Side-chain requirements of a minibinder for a bacterial SpoVG family protein

The binding site on this bacterial SpoVG family protein poses a mixed chemical problem. Its strands and loops place aliphatic and aromatic side chains among lysines, an aspartate and exposed backbone groups, so a partner must cover nonpolar surface while satisfying the polar atoms beside it. The binder is a helical protein of 76 residues. All structures and binding effects described here are computed, and none has been tested experimentally.

Target sequence: MDTVSEIQIIPVKPKDGLIAFASFVINGKVYVGNVAVYTRPADHSIRLVYPQKTLPNGKSIHCVHPITRELGEAIEQAVFQRYKQVIPDELS

Starting binder sequence: GAENEKVLADGFDSLAESENPAAFQNFVDSQAAIQGGSAEDMYRFIARKKLKSARRIVRKHFPEYAKILDEEEAAQ

Modelled complex:
């Protein structure tokens, strides 16, 4: 079973949906940082944007991202739970 | 692409508006490493995109880099 741990949240003033940056450790061994945390406009969920590098041709590639739905959802849930603990709830 | 530039622009201004200079500096350094450039390249991005809050925090908290903002603004 995959684990998501050492979750750090850097909250920001909301800007066009952006509410925080996150970092975490997968399976106690792989650090993932600079993950942008966006709120979705119509619900009480978050969307994670994993770090990207812009290539010389203008296209971007992800530097790291989950390749299974199960891990991706586990990360989202863990990050959102940590976010709610760090940021005072504004009537959620 | 366009999504990555939006995330960067949102990130710089949001961190600047949060008045967290340490987090701002860490973001500059982290993004420089990710993009394969330097901290100076990130400051030039801030100037080229005319990021208001980010430029203010650079002049207030990182004045040693204000010259980079001046150079890019003069080139406009």
């Amino acid at each position: 079973m995959d684990t998501v741990s050492e979750i750090q949240i850097i909250p920001v003033k909301p800007k066009d949906g952006l509410i925080a940056f996150a970092s975490f450790v997968i399976n106690g061994k792989v650090y993932v940082g600079n993950v942008a945390v966006y709120t979705r406009p119509a619900d009480h969920s978050i969307r994670l944007v994993y770090p990207q590098k812009t290539l010389p041709n203008g296209k971007s590639i992800h530097c790291v991202h989950p390749i299974t739905r199960e891990l991706g959802e586990a990360i989202e849930q863990a990050v959102f739970q940590r976010y709610k603990q760090v940021i005072p709830d504004e009537l959620s | 692409g366009a999504e990555n530039e939006k995330v960067l622009a949102d990130g710089f201004d949001s961190l600047a508006e949060s008045e967290n200079p340490a987090a701002f500096q860490n973001f500059v350094d982290s993004q420089a490493a990710i993009q394969g450039g330097s901290a100076e390249d990130m400051y030039r991005f801030i100037a080229r995109k005319k990021l208001k809050s980010a430029r203010r925090i650079v002049r207030k908290h990182f004045p040693e880099y204000a010259k980079i903002l001046d150079e890019e603004e003069a080139a406009q």

The starting design meets the target through its N-terminus and first two helices. Each trial makes one mutation in the incumbent, the best design up to that point.

Trial 1. The mutation p.Glu17Asp shortens an acidic side chain in binder helix 1 that packs against target Lys13. In summary, the predicted change is neutral, and the incumbent stays. Asp17 still rests against Lys13, suggesting that either length serves here. The salt bridge from binder Lys6 to target Asp16 disappears at no evident cost.

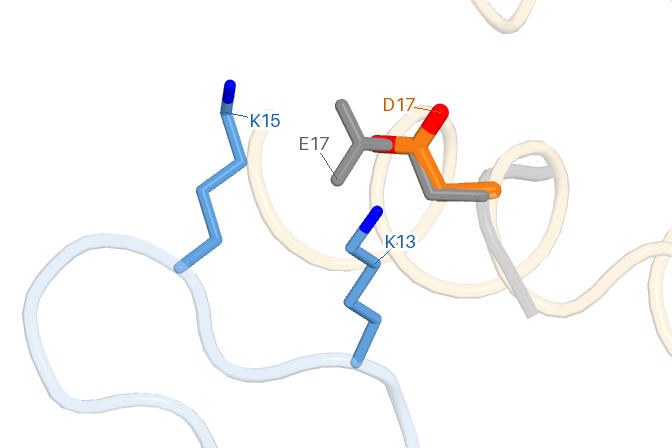
The p.Glu17Asp site, with the old side chain in gray, the new one in orange, and target Lys13 and Lys15 in blue. Here and below, any dashes link polar atoms that lie close in one sampled model; the text counts only contacts that most of the models share.

Trial 2. In helix 2, p.Gln35Met replaces an amide that hydrogen-bonds to the backbone of target Gln52 and Thr54. The substitution sharply reduces predicted affinity and is discarded. The variant cannot be placed reliably on the target. Methionine has similar reach but no hydrogen-bond donor, so it probably leaves those backbone groups unsatisfied.

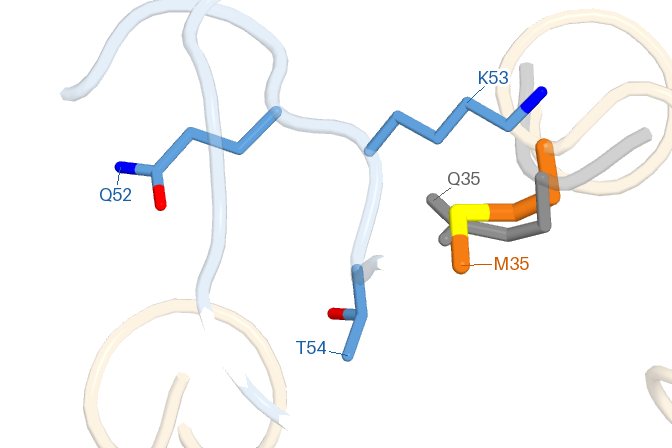
Close-up of p.Gln35Met with target Gln52, Lys53 and Thr54.

Trial 3. The mutation p.Ile34Val removes one carbon from a helix 2 residue lying against target Asn34. Carrying it, the modeled complex appears less stable than the incumbent, which is retained. No dependable binding orientation emerges. Valine may be too short to maintain the packing, although no contacts are available to confirm this.

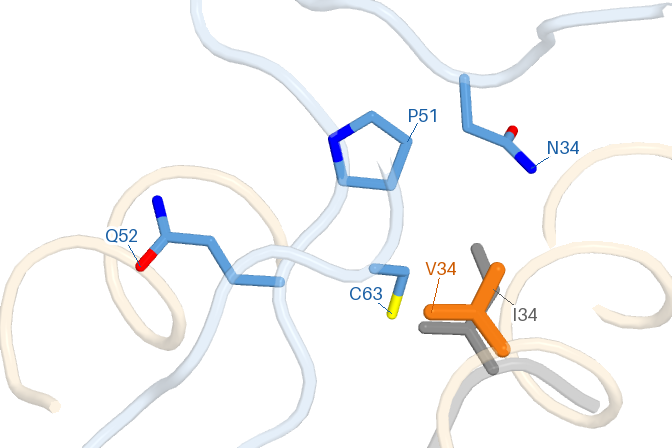
Close-up of p.Ile34Val with target Asn34, Pro51, Gln52 and Cys63.

Trial 4. Early in helix 1, p.Asn4Gln lengthens a residue that packs against target Gln52 and hydrogen-bonds to its backbone and to Thr54. The computed binding call is a loss, and the mutation is dropped. Gln4 keeps the packing but not the hydrogen bonds, probably because the extra methylene carries the amide out of position.

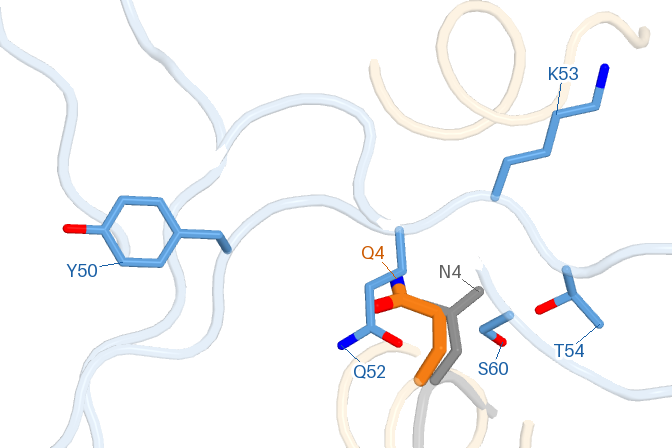
Close-up of p.Asn4Gln with target Gln52, Lys53, Thr54 and Ser60.

Trial 5. The mutation p.Leu8Ile moves a side-chain branch at a helix 1 position with no persistent target contact. The predicted result is an improvement, and this variant becomes the incumbent. Ile8 also stays clear of the target. Binder Glu3 loses its salt bridge to target Arg47, and binder Asp10 loses its packing with Leu18 and its hydrogen bond to Tyr38. These changes do not explain the gain, which may arise from packing within the binder.

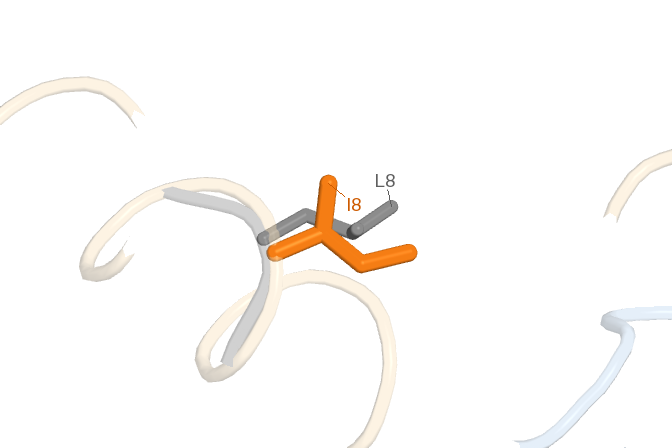
Close-up of p.Leu8Ile, with no target residue near enough to be drawn.

Trial 6. In helix 1, p.Ser14Gly removes a side chain that packs against target Val12 and hydrogen-bonds to the backbone of Lys13. The substitution greatly enhances predicted affinity and joins p.Leu8Ile in the incumbent. Gly14 bonds to Lys13 directly, backbone to backbone. Binder Glu17 gains a salt bridge to target Lys15 and binder Lys6 packs against Asp16, while binder Asp13 leaves Lys15. Removing the side chain plausibly lets the helix settle more comfortably against this target loop.

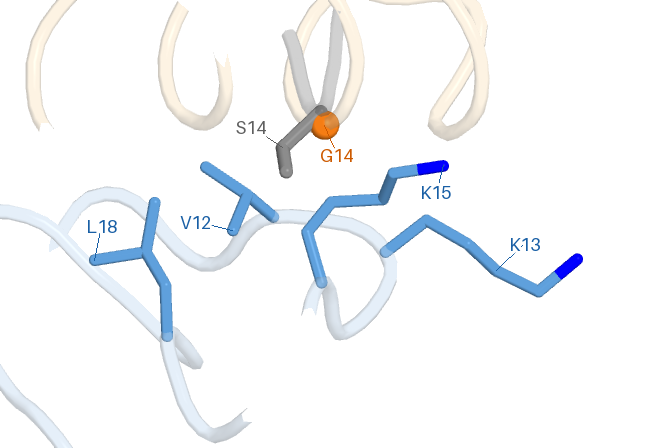
Close-up of p.Ser14Gly with target Val12, Lys13, Lys15 and Leu18.

Trial 7. The mutation p.Asp10Tyr replaces a helix 1 carboxylate that touches target Lys15 and sits near the like charge of Asp16. With tyrosine, the modeled complex appears less stable, so the incumbent stands. Tyr10 packs against Lys15 and Asp16, but binder Lys6 loses its packing and salt bridge with Asp16. The ring's bulk, or the missing negative charge beside Lys15, may outweigh any relief of repulsion.

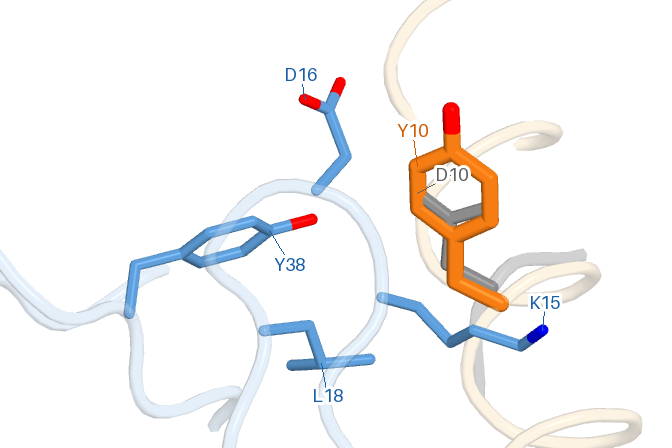
Close-up of p.Asp10Tyr with target Lys15, Asp16, Leu18 and Tyr38.

Trial 8. The mutation p.Gly11Ser adds a small polar side chain where helix 1 only grazes target Leu18 and Phe21. The predicted effect on binding is a large loss, and glycine is kept. The variant has no well-defined placement on the target. A likely reason is that there is little room here, and these nonpolar side chains offer a hydroxyl no partner.

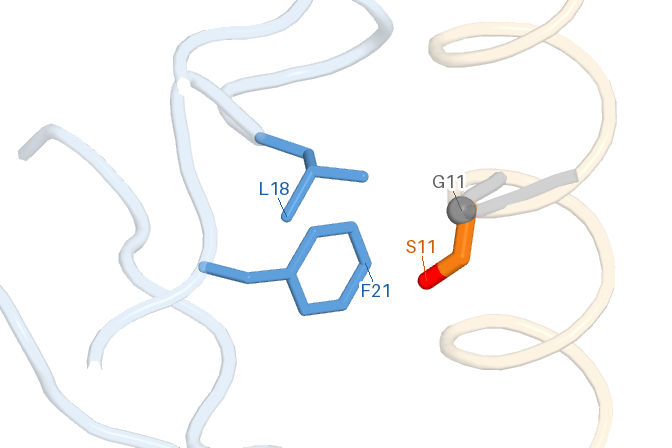
Close-up of p.Gly11Ser with target Leu18 and Phe21.

Trial 9. The mutation p.Gly14Trp puts an indole where the helix 1 backbone bonds to that of target Lys13. In summary, the prediction is a major setback, and the incumbent is unchanged. Modeling yields no trustworthy complex. So large and rigid a ring probably cannot fit between the helix and the target loop.

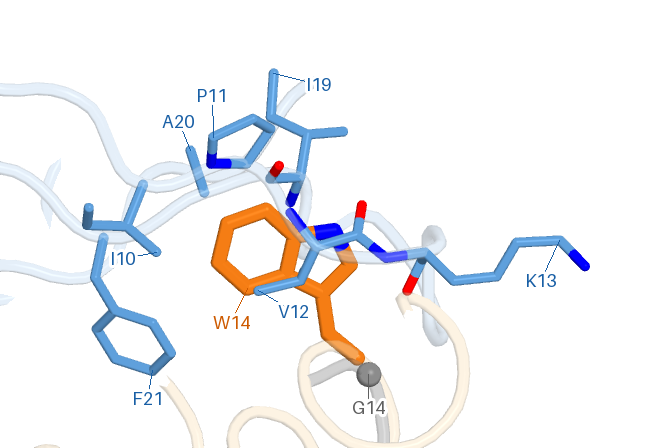
The p.Gly14Trp variant laid onto the earlier design's pose, with target residues including Pro11, Val12, Lys13 and Phe21.

Trial 10. At the same backbone contact with target Lys13, p.Gly14Asp introduces a short acidic side chain. The substitution strongly reduces predicted affinity and is set aside. The binder's position is again uncertain. Despite the nearby lysines, the carboxylate may be pressed against loop backbone, where carbonyl oxygens would repel it.

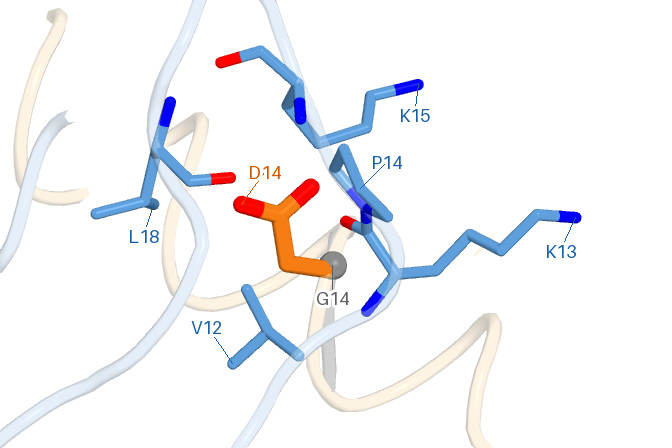
The p.Gly14Asp variant laid onto the earlier design's pose, with target Val12, Lys13, Pro14, Lys15 and Leu18.

Trial 11. The mutation p.Gln35Asp shortens and charges the helix 2 residue that bonds to the backbone of target Gln52 and Thr54 and, through its own backbone, to Lys53. The resulting complex is predicted to be less stable and is not carried forward. Asp35 merely brushes Lys53, and binder Gln31 loses its hydrogen bond to target Asn34, although the backbone of binder Gly1 gains one to Thr54. Like methionine, aspartate lacks a side-chain donor, which probably contributes to the loss.

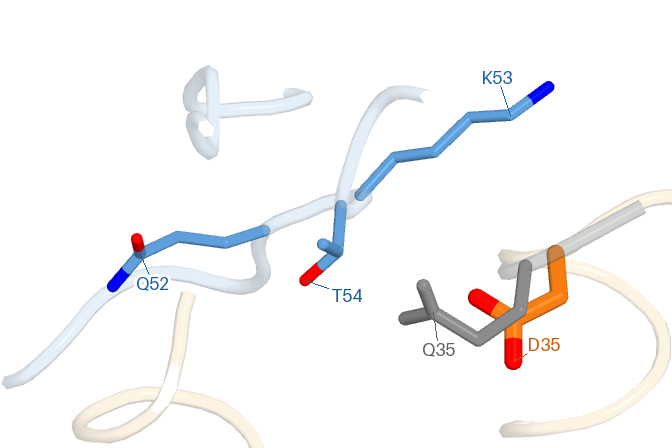
Close-up of p.Gln35Asp with target Gln52, Lys53 and Thr54.

Trial 12. In helix 2, p.Gln31Glu converts an amide that hydrogen-bonds to target Asn34 into a carboxylate. The computed binding call is essentially no change, and the incumbent remains. Glu31 makes only glancing contact with Asn34 and Gln52, and binder Asn4 loses its hydrogen bonds to Gln52 and Thr54. The Gln31 bond seems dispensable, but the contacts do not explain why the changes at Asn4 cost so little.

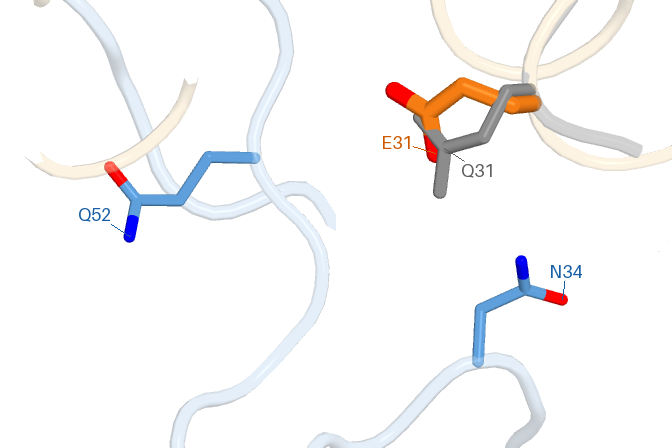
Close-up of p.Gln31Glu with target Asn34 and Gln52.

Trial 13. The mutation p.Glu72Tyr exchanges a charge for an aromatic ring in helix 5, at a position with no lasting target contact. The predicted outcome is neutral, and the mutation is not adopted. Tyr72 likewise does not engage the target, which probably accounts for the indifference.

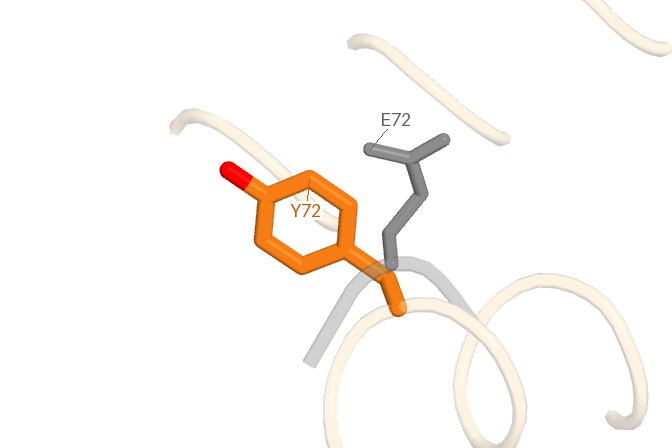
Close-up of p.Glu72Tyr, with no target residue close enough to be shown.

Trial 14. The mutation p.Asn4Asp keeps the shape but changes the charge of the helix 1 residue bonded to target Thr54 and the Gln52 backbone. The substitution lowers predicted affinity, so asparagine stays. Asp4 still packs against Gln52 and bonds to Thr54 and now Ser60, and the binder Gly1 backbone also reaches Thr54. As with glutamine, however, the bond to the Gln52 backbone is missing. A well-placed donor seems to matter, though trial 12 shows that losing this bond is not always costly.

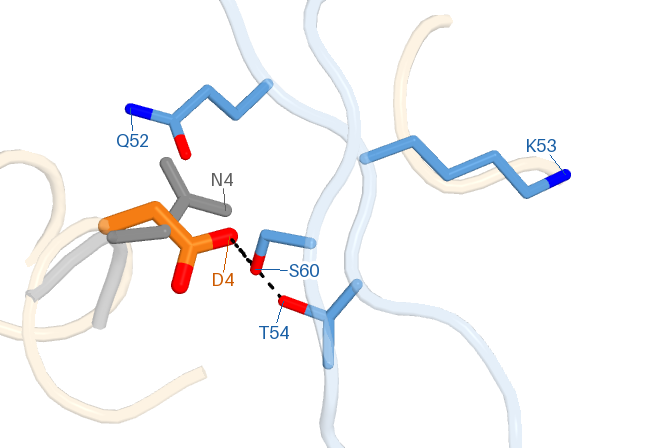
Close-up of p.Asn4Asp with target Gln52, Lys53, Thr54 and Ser60.

Trial 15. The mutation p.Gln35Asn shortens by one methylene the helix 2 amide that reaches the backbone of target Gln52 and Thr54. Carrying it, the modeled complex appears less stable than the incumbent, and it is discarded. Asn35 retains only its own backbone's bond to Lys53. Binder Ile34 gains packing with Lys53 and binder Gly1 bonds to Thr54, while binder Gln31 lets go of target Asn34. Together, the replacements at position 35 suggest that it needs both an amide and glutamine's length.

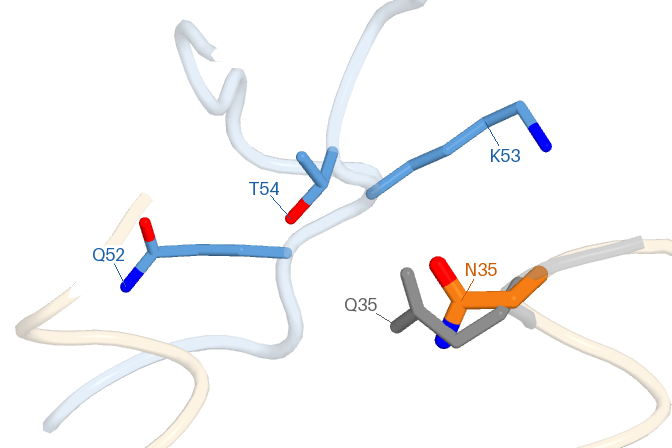
Close-up of p.Gln35Asn with target Gln52, Lys53 and Thr54.

Trial 16. The mutation p.Gly14Gln places a flexible, neutral side chain at the helix 1 backbone contact with target Lys13. The predicted binding call is a loss, and Gly14 is retained. Gln14 preserves that contact, packs against Val12, Lys15 and Leu18, and bonds to the backbone of Lys13 and Leu18. However, the Lys6 packing with target Asp16 and the Glu17 salt bridge to target Lys15, which arrived with glycine, both vanish. Flexibility may explain why glutamine fares better than tryptophan or aspartate, yet every side chain tried here seems to compromise the fit.

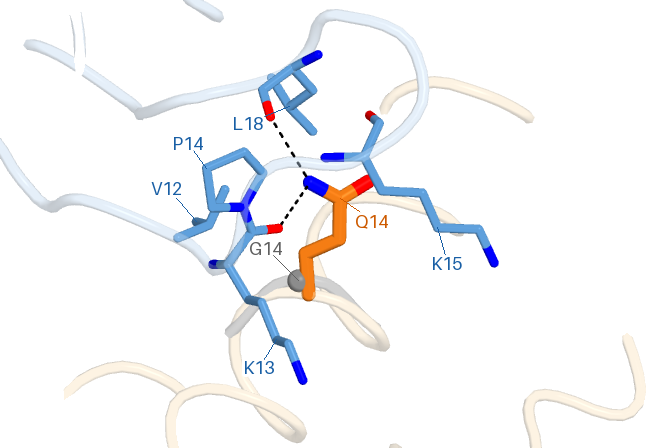
Close-up of p.Gly14Gln with target Val12, Lys13, Lys15 and Leu18.

Trial 17. The mutation p.Gly1Ala adds a methyl group to the N-terminal loop residue, whose backbone hydrogen-bonds to target Ser60 and the backbone of Gly58. In summary, predicted binding is about the same, and the incumbent stays. Ala1 trades those bonds for packing against Gly58, suggesting that the terminus can rest in more than one way.

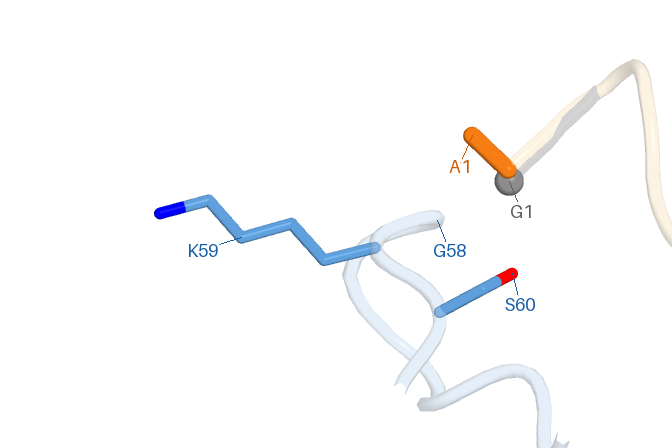
Close-up of p.Gly1Ala with target Gly58, Lys59 and Ser60.

Trial 18. In helix 1, p.Val7Tyr enlarges a residue that packs against target Tyr38. The substitution severely reduces predicted affinity and is not kept. Tyr7 leaves Tyr38 to pack against Phe21, Ala36 and Val49 and bond to the backbone of target Asn34. Binder Gly1 gains a bond to Thr54, but binder Glu17 loses its salt bridge to Lys15. Despite its extra contacts, the ring probably shifts the helix from its preferred seat.

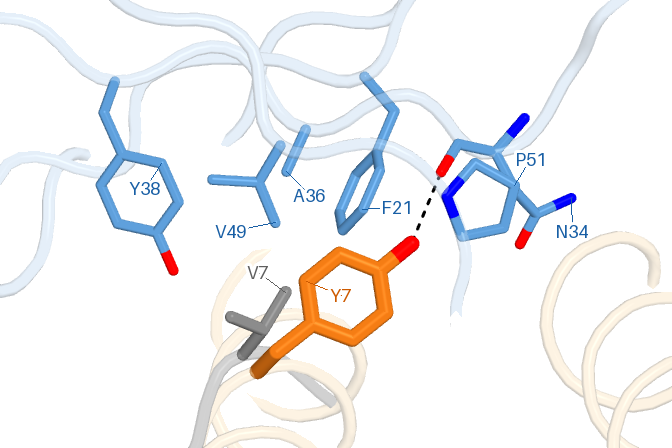
Close-up of p.Val7Tyr with target Phe21, Asn34, Ala36, Tyr38 and Val49.

The best design overall carries p.Leu8Ile and p.Ser14Gly. It is predicted to bind far better than the starting design, and its interface is modeled with confidence.

Final binder sequence: GAENEKVIADGFDGLAESENPAAFQNFVDSQAAIQGGSAEDMYRFIARKKLKSARRIVRKHFPEYAKILDEEEAAQ

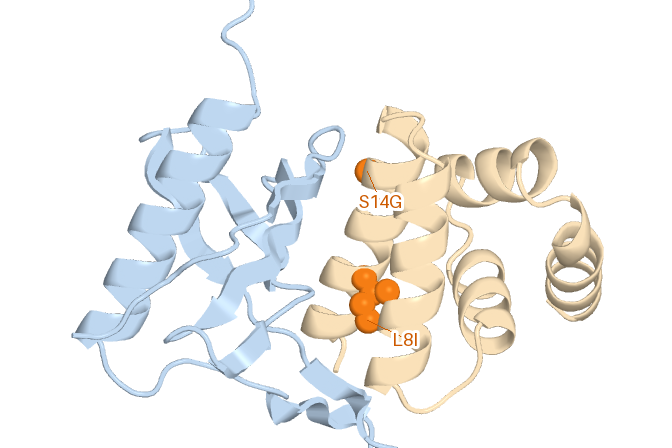
The whole final complex, with the target in pale blue, the binder in pale orange and the side chains that differ from the start as orange spheres.

The predictions favor a binder whose first helix lies close against the target, with glycine at position 14 beside target Lys13, glycine at position 11 over Leu18 and Phe21, and a compact valine at position 7 against Tyr38. Isoleucine is preferred to leucine at position 8, apparently indirectly. Binder Leu15 and Phe27 cover target Val12 and Phe21, but neither was varied.

The target strand from Gln52 to Thr54 favors amides of matched length, asparagine at binder position 4 and glutamine at 35, while position 34 does better with isoleucine than valine against target Asn34. Near target Lys15 and Asp16, the favored design keeps binder Lys6, Asp10 and Glu17. Positions 1, 17, 31 and 72 tolerate the replacements tried. The predictions argue against side chains at 11 or 14, tyrosine at 7 or 10, and any resizing or loss of the amides at 4 and 35, even when the change adds contacts.